# Fitting an antibody Fv to a DUF7678 domain

The target is a DUF7678 domain-containing protein from Bacillaceae, and the sequence used here may represent just one domain of it. The binding site spans a set of β-strands, their neighbouring loops and the edge of a helix, and mixes acidic side chains with aromatic and aliphatic ones.

Target sequence: MRKIKLNYFPNDSNWVGGTIEDLEFEAKVFDEPSKYGIYGGKVSKLSIDGIANYDRGWEFGEDEPFVKDVVEFLEDSTKRFGGGF

Starting antibody Fv: VH: EVQLVESGGGLVQPDGSLRLSCAVSGYRNFKGQWLNWIRQAPGKGLEWVASVNWHNKKYYNPSVKGRITISRDDSKNTFYLQMNSLRAEDTAVYYCARLKKMLFGMWFDVWGQGTLVTVSS VL: DIQLTQSPSSLSASVGDRVTITCRASQSIIEEGVNYLNWYQQKPGKAPKLLIYAASRLQSGVPSRFSGSGSGTDFTLTISSLQPEDFATYYCQQSYSSLLTFGQGTKVEIK

Modelled complex:
Amino acid sequence: MRKIKLNYFPNDSNWVGGTIEDLEFEAKVFDEPSKYGIYGGKVSKLSIDGIANYDRGWEFGEDEPFVKDVVEFLEDSTKRFGGGF
Amino acid sequence: EVQLVESGGGLVQPDGSLRLSCAVSGYRNFKGQWLNWIRQAPGKGLEWVASVNWHNKKYYNPSVKGRITISRDDSKNTFYLQMNSLRAEDTAVYYCARLKKMLFGMWFDVWGQGTLVTVSS
Amino acid sequence: DIQLTQSPSSLSASVGDRVTITCRASQSIIEEGVNYLNWYQQKPGKAPKLLIYAASRLQSGVPSRFSGSGSGTDFTLTISSLQPEDFATYYCQQSYSSLLTFGQGTKVEIK
Repeated sequence: MRKIKLNYFPNDSNWVGGTIEDLEFEAKVFDEPSKYGIYGGKVSKLSIDGIANYDRGWEFGEDEPFVKDVVEFLEDSTKRFGGGF
Repeated sequence: EVQLVESGGGLVQPDGSLRLSCAVSGYRNFKGQWLNWIRQAPGKGLEWVASVNWHNKKYYNPSVKGRITISRDDSKNTFYLQMNSLRAEDTAVYYCARLKKMLFGMWFDVWGQGTLVTVSS
Repeated sequence: DIQLTQSPSSLSASVGDRVTITCRASQSIIEEGVNYLNWYQQKPGKAPKLLIYAASRLQSGVPSRFSGSGSGTDFTLTISSLQPEDFATYYCQQSYSSLLTFGQGTKVEIK
């Protein structure tokens, strides 16, 4: 399991930022799943520096293991909201 | 720490050829990087020359069409600029840089120190 | 091709002055709320250094006296209180198109 930290919380959106290992990521996460989400889930946009980019469809990195790890982390509300600062 | 180091610059005659190299270190995943050459003629501004992305897709400034080729060697963490049919207007400092792509845009966050190419007889 | 036009081409200023540099794009460079406009600082003999990305986002380690604003076609870099180390040439740059372009530069000189 890769080490994931949240380092960034935009105040006016469903945007989150953080790191997976030493790589920055940014994501847009909605309260509900949609057809535009990764795996039909809540993450509608994702970038992981040099690894992956998704914006309502894959630009690159669809098969990267870090993608699954970040998406699972962000969809687990306990880790995203309840894990403490 | 991420580093980009150019090499291969020098003096070359008009209509000659030169190959520049950029050695890249410090990235976890070199294959995922969008790599670029930017040049600056003496006393002039910055001009983007070429890029190669993670799918080996290549883009060129129209001003260099047919004379310049960008390539990458992922096994050596290195990318190249092959310059042919050189002209006086190609005299410049050539920088390599990576284009970082995130949700909030794309920008050149890491640059090399540059290598000088002089086209003169 | 997306042309970027900076104004002024050069300026002279004193330490402590507020400096404003503009960049105008020949077409809109915003998509889905993201402005694909960046600002760089370059000192003589050195590589450019990123200051601002996405029009208004300050790069880590850049002093807060630097700020960016604007959207669509018209963008501004502001230095709120010019310092001795800020005398340099400033460039805007767009990443909206795969054919990347820079503005012509704005040289900021000591008065």

Binder residues carry the prefix H: for the heavy chain or L: for the light chain, and unprefixed residues belong to the target. Numbering is sequential along each chain and follows no antibody scheme. All structures and binding effects described here are computed, not measured. Each mutant is made from, and compared with, the best design so far, called the parent sequence.

## The charged residues of CDR-H3 and the loops beside them

H:R98S, at the base of CDR-H3, reduces predicted binding. H:Arg98 forms a salt bridge with Asp49, whereas the short, neutral serine keeps no lasting contact with the target. The salt bridge from H:Arg28 to Asp22 also disappears. Removing positive charge beside an acidic surface is a plausible cause, and the arginine is retained.

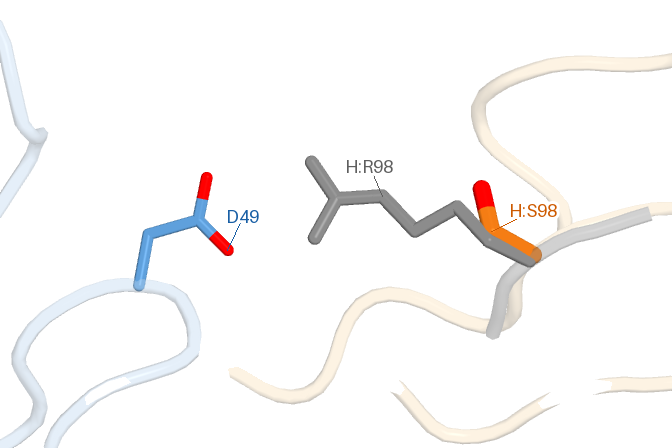
H:R98S is shown near Asp49, with the old side chain in gray, the new one in orange and target residues in blue, as in all the close-ups. The close-ups each come from a single predicted structure, whose polar contacts are dashed; a bond that most other predictions lack is treated as absent in the text.

Pairing H:G32S in CDR-H1 with H:W54S in CDR-H2 makes the modelled interaction weaker. H:Gly32 only grazes Gly50, while serine hydrogen-bonds to that residue's backbone and rests against Phe60. However, H:Ser54 scarcely reaches the Phe60 ring that the tryptophan packs against, and H:Asn29 loses its contacts with Gly50 and Ile51. The lost aromatic packing may outweigh the gains, but the two mutations cannot be separated here.

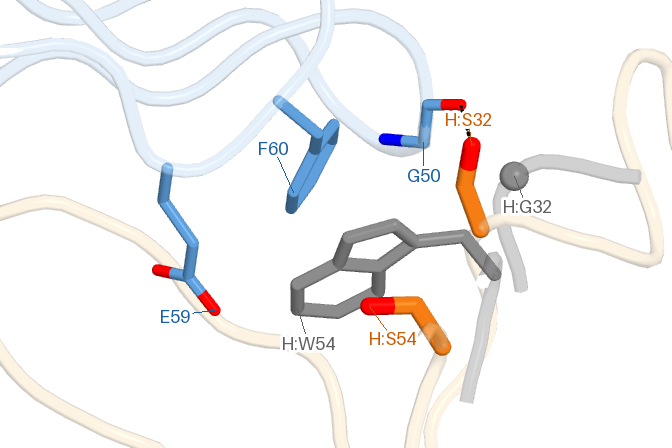
H:G32S and H:W54S are shown with Gly50, Glu59 and Phe60.

With H:G32N and H:K100Q together, predicted binding is greatly reduced. The mutant cannot be placed reliably on the target, so its contacts are unknown. In the parent sequence, H:Lys100 of CDR-H3 bridges Glu24 and Asp49. Glutamine can donate hydrogen bonds but has no charge to offer these carboxylates, although the asparagine may share the blame.

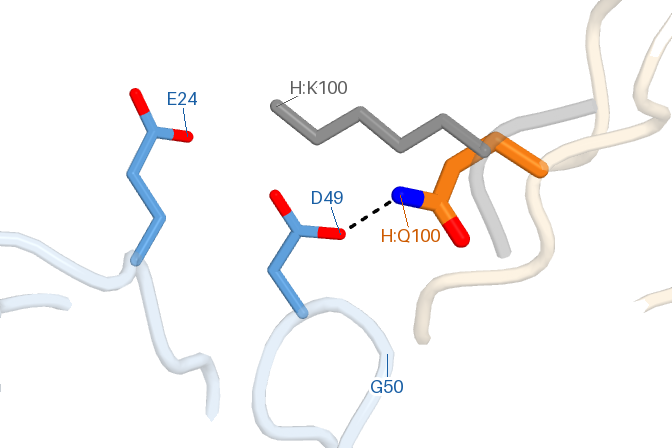
H:K100Q is shown with Glu24, Asp49 and Gly50.

The modelled interaction is also much weaker for the combination of H:W54N and H:K101I, and the position of the Fv becomes uncertain. This mutant removes both the ring that meets Phe60 and the CDR-H3 lysine that pairs with Glu59. Either loss could loosen the hold on that target loop.

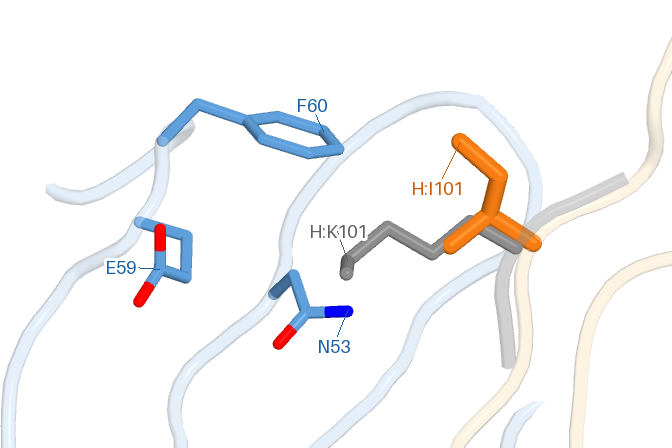
H:K101I is shown with Asn53, Glu59 and Phe60.

H:K101G alone sharply reduces predicted binding, again leaving no dependable model of the complex. Glycine removes the salt bridge to Glu59 and makes the backbone more flexible. Since isoleucine also appears in a poor mutant, the missing lysine side chain is the simplest shared explanation.

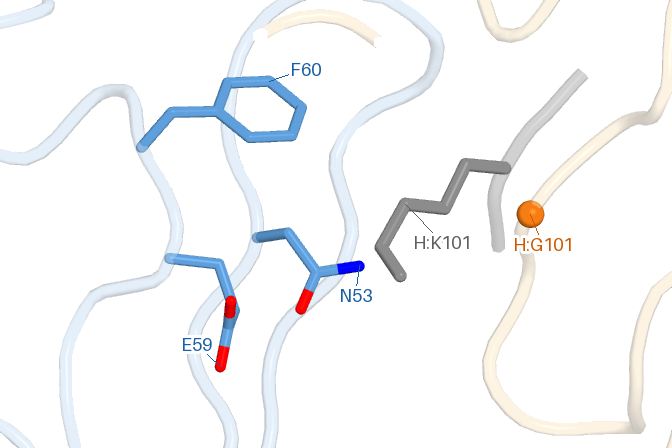
H:K101G is shown with Asn53, Glu59 and Phe60.

## The tip of CDR-H3 and the target strands

Combining H:K100Y with H:L103H greatly weakens the modelled interaction. No reliable binding geometry emerges, but the parent sequence shows what is at stake. Besides the salt bridges of H:Lys100, the mutant alters the tip of CDR-H3, where H:Leu103 nestles among Trp15, Glu26, Ala27, Lys45, Leu46 and Ser47. Its backbone hydrogen-bonds to Glu26 and Ser47. A flat, polar histidine may suit this niche poorly, though its effect is not isolated.

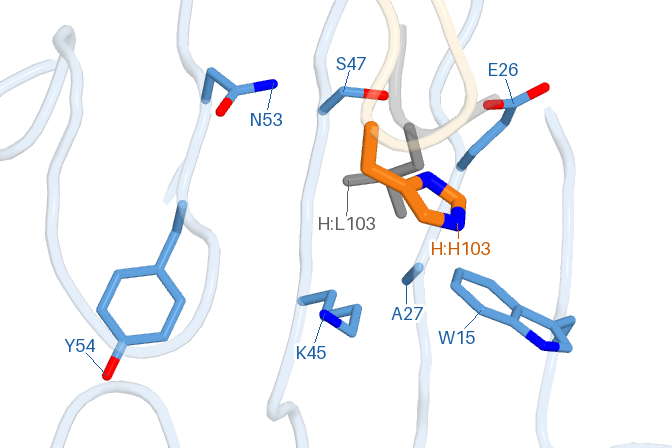
H:L103H is shown on the parent sequence's pose, with Trp15, Glu26, Ala27, Lys45, Ser47, Asn53 and Tyr54.

For the single mutation H:L103R, predicted binding is greatly reduced. The complex is too uncertain to assign new contacts. Arginine might seem a natural partner for an acidic target, but here it puts a long, charged side chain where a compact hydrocarbon fits, close to the positive Lys45. Local fit appears to matter more than overall charge. The starting design remains the parent sequence.

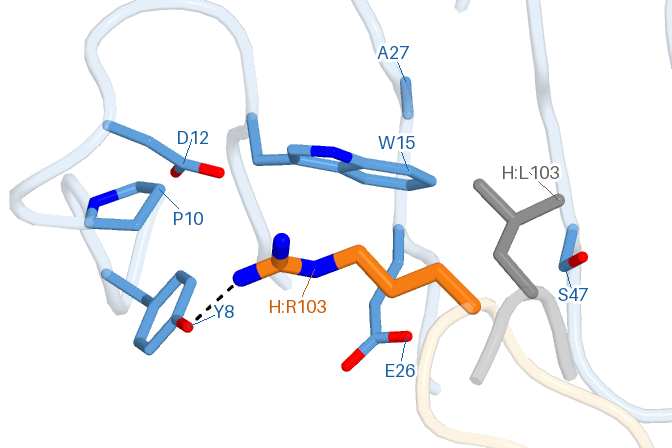
H:L103R is shown with Tyr8, Pro10, Asp12, Trp15, Glu26, Ala27 and Ser47.

## CDR-H1, CDR-H3 and the light-chain edge

H:G32Y improves predicted binding. Where glycine merely brushes Gly50, the tyrosine lies against Gly50, Ile51, Phe60, Gly61 and Glu64, and hydrogen-bonds to Glu64. H:Arg28 gains packing with Ile51 and H:Trp54 with Glu59, while H:Asn29 gives up its hold on Gly50 and Ile51. The ring seems to fill a space that serine or asparagine would be too small to occupy. This mutant becomes the parent sequence.

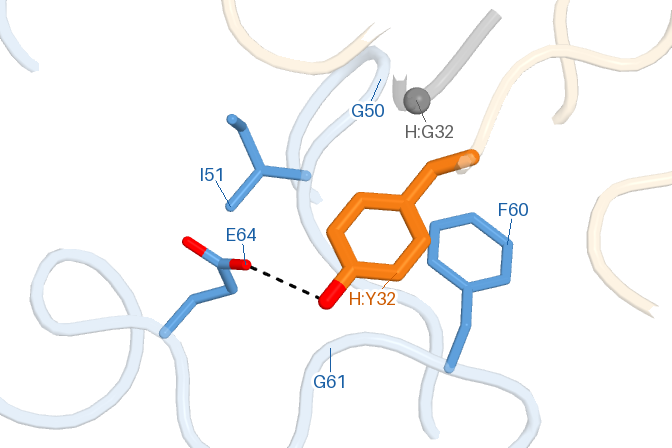
H:G32Y is shown with Gly50, Ile51, Phe60, Gly61 and Glu64.

When H:L103R is joined by L:R57S in CDR-L2, the modelled interaction gets much weaker and the docking is again unreliable. L:Arg57 has only a glancing contact with Phe9. Because H:L103R causes a similar drop alone, it probably accounts for this one, and H:Tyr32 does not compensate.

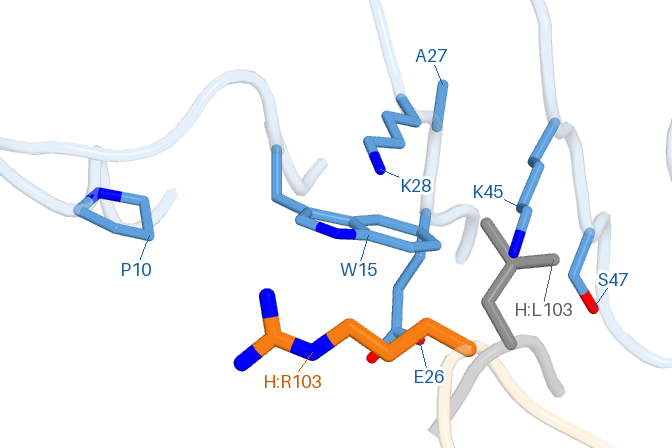
H:L103R is shown with Pro10, Trp15, Glu26, Ala27, Lys28, Lys45 and Ser47.

Predicted binding is reduced by H:Y32K together with L:E32D in CDR-L1. Of the tyrosine's contacts, lysine keeps only the packing on Phe60, and it forms no salt bridge with nearby Glu64. L:Asp32 preserves the glutamate's salt bridge to Lys45 and no longer sits close to the like charge of Asp55. The contacts point to the lost ring as the likelier cause, and neither mutation is kept.

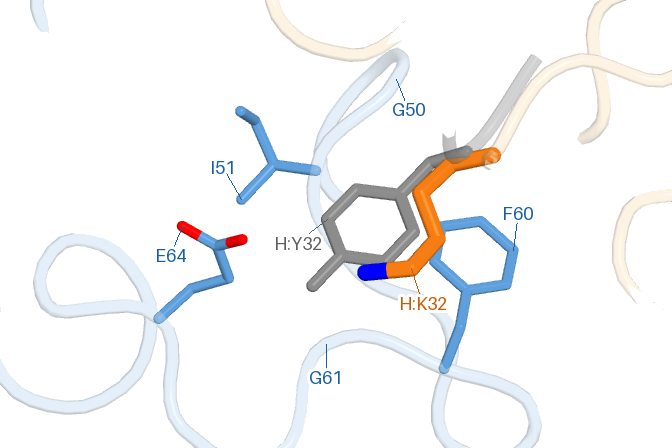
H:Y32K is shown with Gly50, Ile51, Phe60, Gly61 and Glu64.

The modelled interaction gets stronger with H:F30K in CDR-H1 and H:F104R in CDR-H3. H:Phe30 has no persistent target contact, but lysine lies along Leu23, Asp49 and Gly50 and forms a salt bridge with Asp49. H:Arg104 keeps the phenylalanine's packing on Phe9, Trp15 and Glu26 and its backbone hydrogen bond to Glu26, then adds a salt bridge to Asp12. Packing of H:Arg28 on Ile51 and of H:Lys101 on Asn53 is lost.

Both new side chains offer a hydrocarbon stem for packing and a positive tip that reaches a carboxylate, so either or both could supply the gain. Both enter the parent sequence.

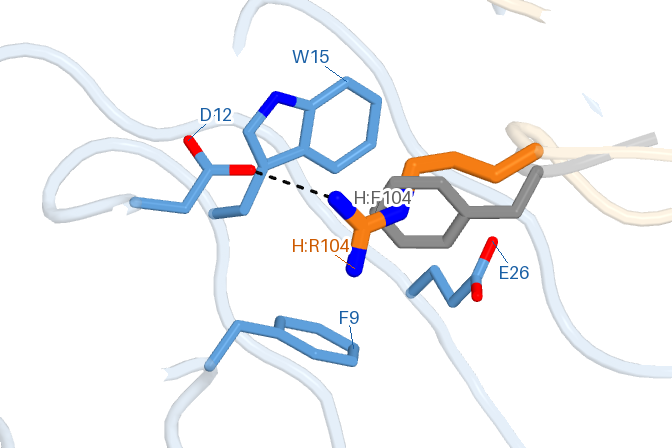
H:F104R is shown with Phe9, Asp12, Trp15 and Glu26.

## CDR-H1 and CDR-H3 on either side of Asp49

H:K31P leaves predicted binding essentially unchanged. H:Lys31 makes a main-chain hydrogen bond with Gly50 and a salt bridge with Glu64, whereas proline only skims Gly50, Ile51 and Glu64. The contacts do not explain why this costs so little, though a stiffer loop might offset the losses. The parent sequence keeps its lysine.

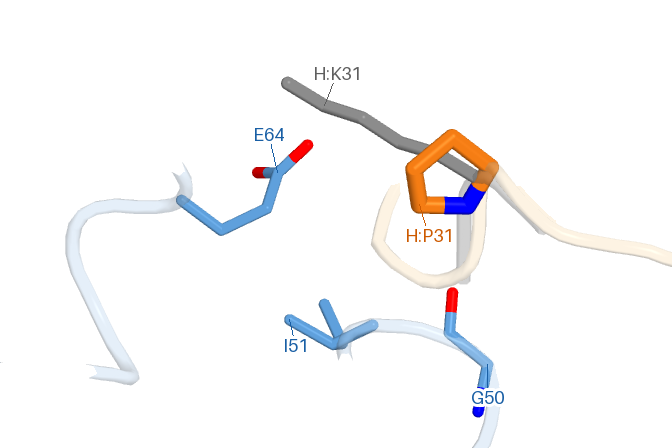
H:K31P is shown with Gly50, Ile51 and Glu64.

The mutant carrying H:N29Y and H:K100T has reduced predicted binding. H:Asn29 makes only faint contact with Gly50 and Ile51, and tyrosine extends onto the hydrophobic patch of Leu23, Ile51 and Phe66. Meanwhile, H:Thr100 hardly reaches Asp49 and loses the salt bridges to it and to Glu24. Every mutant lacking H:Lys100 fares worse than its parent, which suggests that this charge matters, although it is never changed alone.

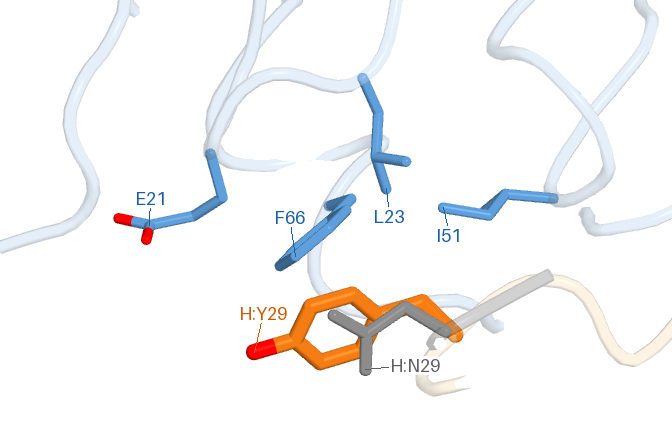
H:N29Y is shown with Glu21, Leu23, Ile51 and Phe66.

Together, H:M102L and H:L103F make the modelled interaction much weaker. H:Met102 stretches across Glu24, Phe25, Glu26, Ser47 and Asp49, but leucine reaches only Glu26 and Ser47. H:Phe103 keeps the packing partners of H:Leu103 and adds Asp55, yet loses the backbone hydrogen bond to Ser47. L:Glu32 is no longer close to Asp55, but this brings no evident rescue. Both mutations preserve hydrophobicity, so shape is the probable difficulty.

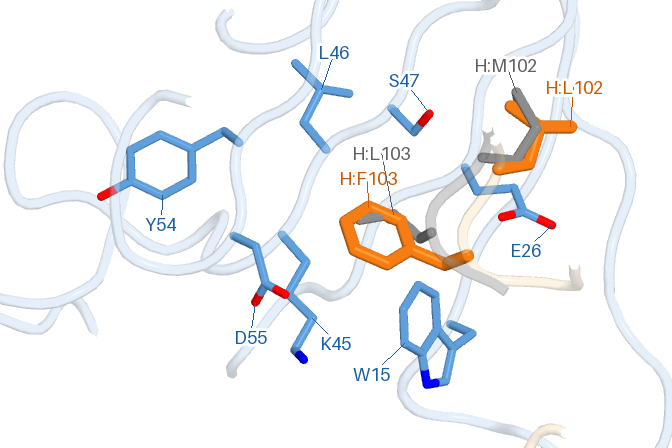
H:L103F and H:M102L are shown with Trp15, Glu26, Lys45, Leu46, Ser47, Tyr54 and Asp55.

H:N29Y combined with H:K31P improves predicted binding. The tyrosine packs against Glu21, Leu23 and Phe66, while proline rests on Gly50 in place of the lysine's polar contacts. H:Arg28 gains a salt bridge to Glu21, H:Trp54 hydrogen-bonds to Glu59, and H:His55 bonds to the Glu59 backbone. H:Arg98 loses its salt bridge to Asp49, so that pairing is apparently dispensable in this setting.

Since H:K31P alone is neutral in the same parent sequence, the gain seems to come from the tyrosine, possibly with help from the proline. That also makes H:K100T the likely burden in the earlier H:N29Y mutant. H:Tyr29 and H:Pro31 are both carried forward.

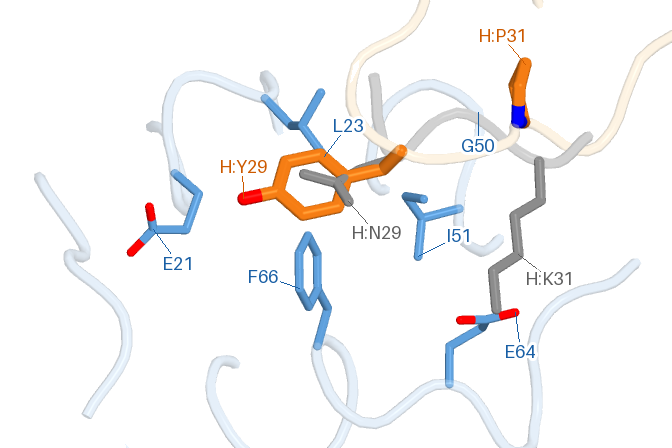
H:N29Y and H:K31P are shown with Glu21, Leu23, Gly50, Ile51, Glu64 and Phe66.

## Side-chain shape along the strands

On its own, H:M102L weakens the modelled interaction. Leucine here touches Glu24, Glu26, Ser47 and Asp49 but misses Phe25, as it does in the double mutant. The unbranched, flexible methionine probably follows the strand surface more closely, and it stays in the parent sequence.

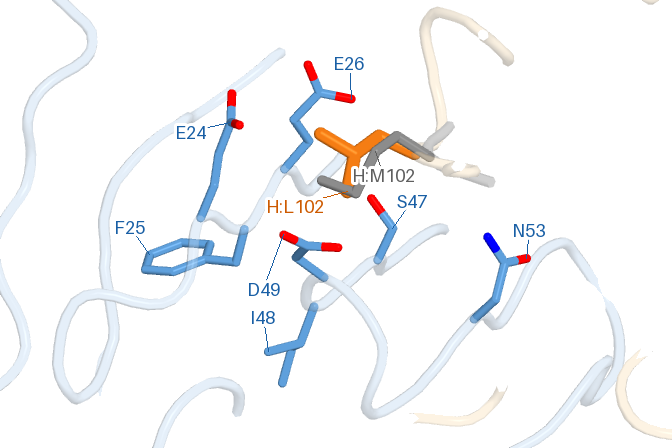
H:M102L is shown with Glu24, Phe25, Glu26, Ser47, Ile48, Asp49 and Asn53.

Predicted binding is likewise reduced by H:L103F alone. The ring again reaches Asp55, and the backbone hydrogen bond to Ser47 is again lost. Next door, H:Arg104 trades its contacts with Asp12 and Trp15 for salt bridges to Glu24 and Glu26, while H:His55 gains packing on Glu59. The larger side chain appears to shift the loop out of its preferred seat. Phenylalanine, histidine and arginine are all bulkier than leucine, so a size limit would fit every substitution tried here.

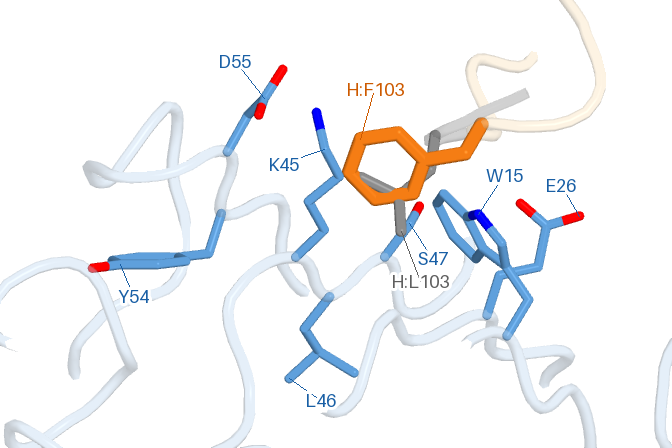
H:L103F is shown with Trp15, Glu26, Lys45, Leu46, Ser47, Tyr54 and Asp55.

## The resulting interface

The best design carries H:N29Y, H:F30K, H:K31P, H:G32Y and H:F104R, with the light chain unchanged. Its predicted binding is greatly improved over the start, and its interface is modelled with confidence.

Best design: VH: EVQLVESGGGLVQPDGSLRLSCAVSGYRYKPYQWLNWIRQAPGKGLEWVASVNWHNKKYYNPSVKGRITISRDDSKNTFYLQMNSLRAEDTAVYYCARLKKMLRGMWFDVWGQGTLVTVSS VL: DIQLTQSPSSLSASVGDRVTITCRASQSIIEEGVNYLNWYQQKPGKAPKLLIYAASRLQSGVPSRFSGSGSGTDFTLTISSLQPEDFATYYCQQSYSSLLTFGQGTKVEIK

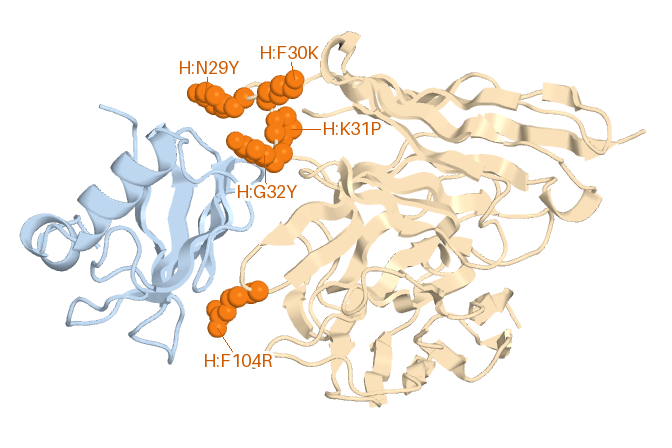
The whole final complex is shown with the target in pale blue, the binder in pale orange and the side chains that differ from the start as orange spheres.

The predictions favor a closely fitted CDR-H3 on the target strands. H:Leu103 supplies a compact hydrophobic side chain beside Trp15 and Leu46, with backbone hydrogen bonds to Glu26 and Ser47, and H:Met102 supplies a flexible one that reaches Phe25. Around them, long positive side chains meet carboxylates: H:Lys100 at Glu24 and Asp49, H:Lys101 at Glu59, and H:Arg104 at Asp12. The benefit of H:Arg104 is not separated from that of H:Lys30, whose contacts do not persist in the final model.

Beside this core, the predictions favor aromatic rings, with H:Tyr32 against Ile51, Phe60 and Glu64, H:Tyr29 over Leu23 and Phe66, and H:Trp54 against Glu59 and Phe60. H:Pro31 is tolerated. They disfavor bulky or charged replacements for H:Leu103, a branched leucine in place of H:Met102, and mutants that give up the rings of H:Tyr32 or H:Trp54. They also disfavor neutralizing H:Arg98, H:Lys100 or H:Lys101, while added positive charge looks useful only where it can reach an acidic partner without disturbing the packing.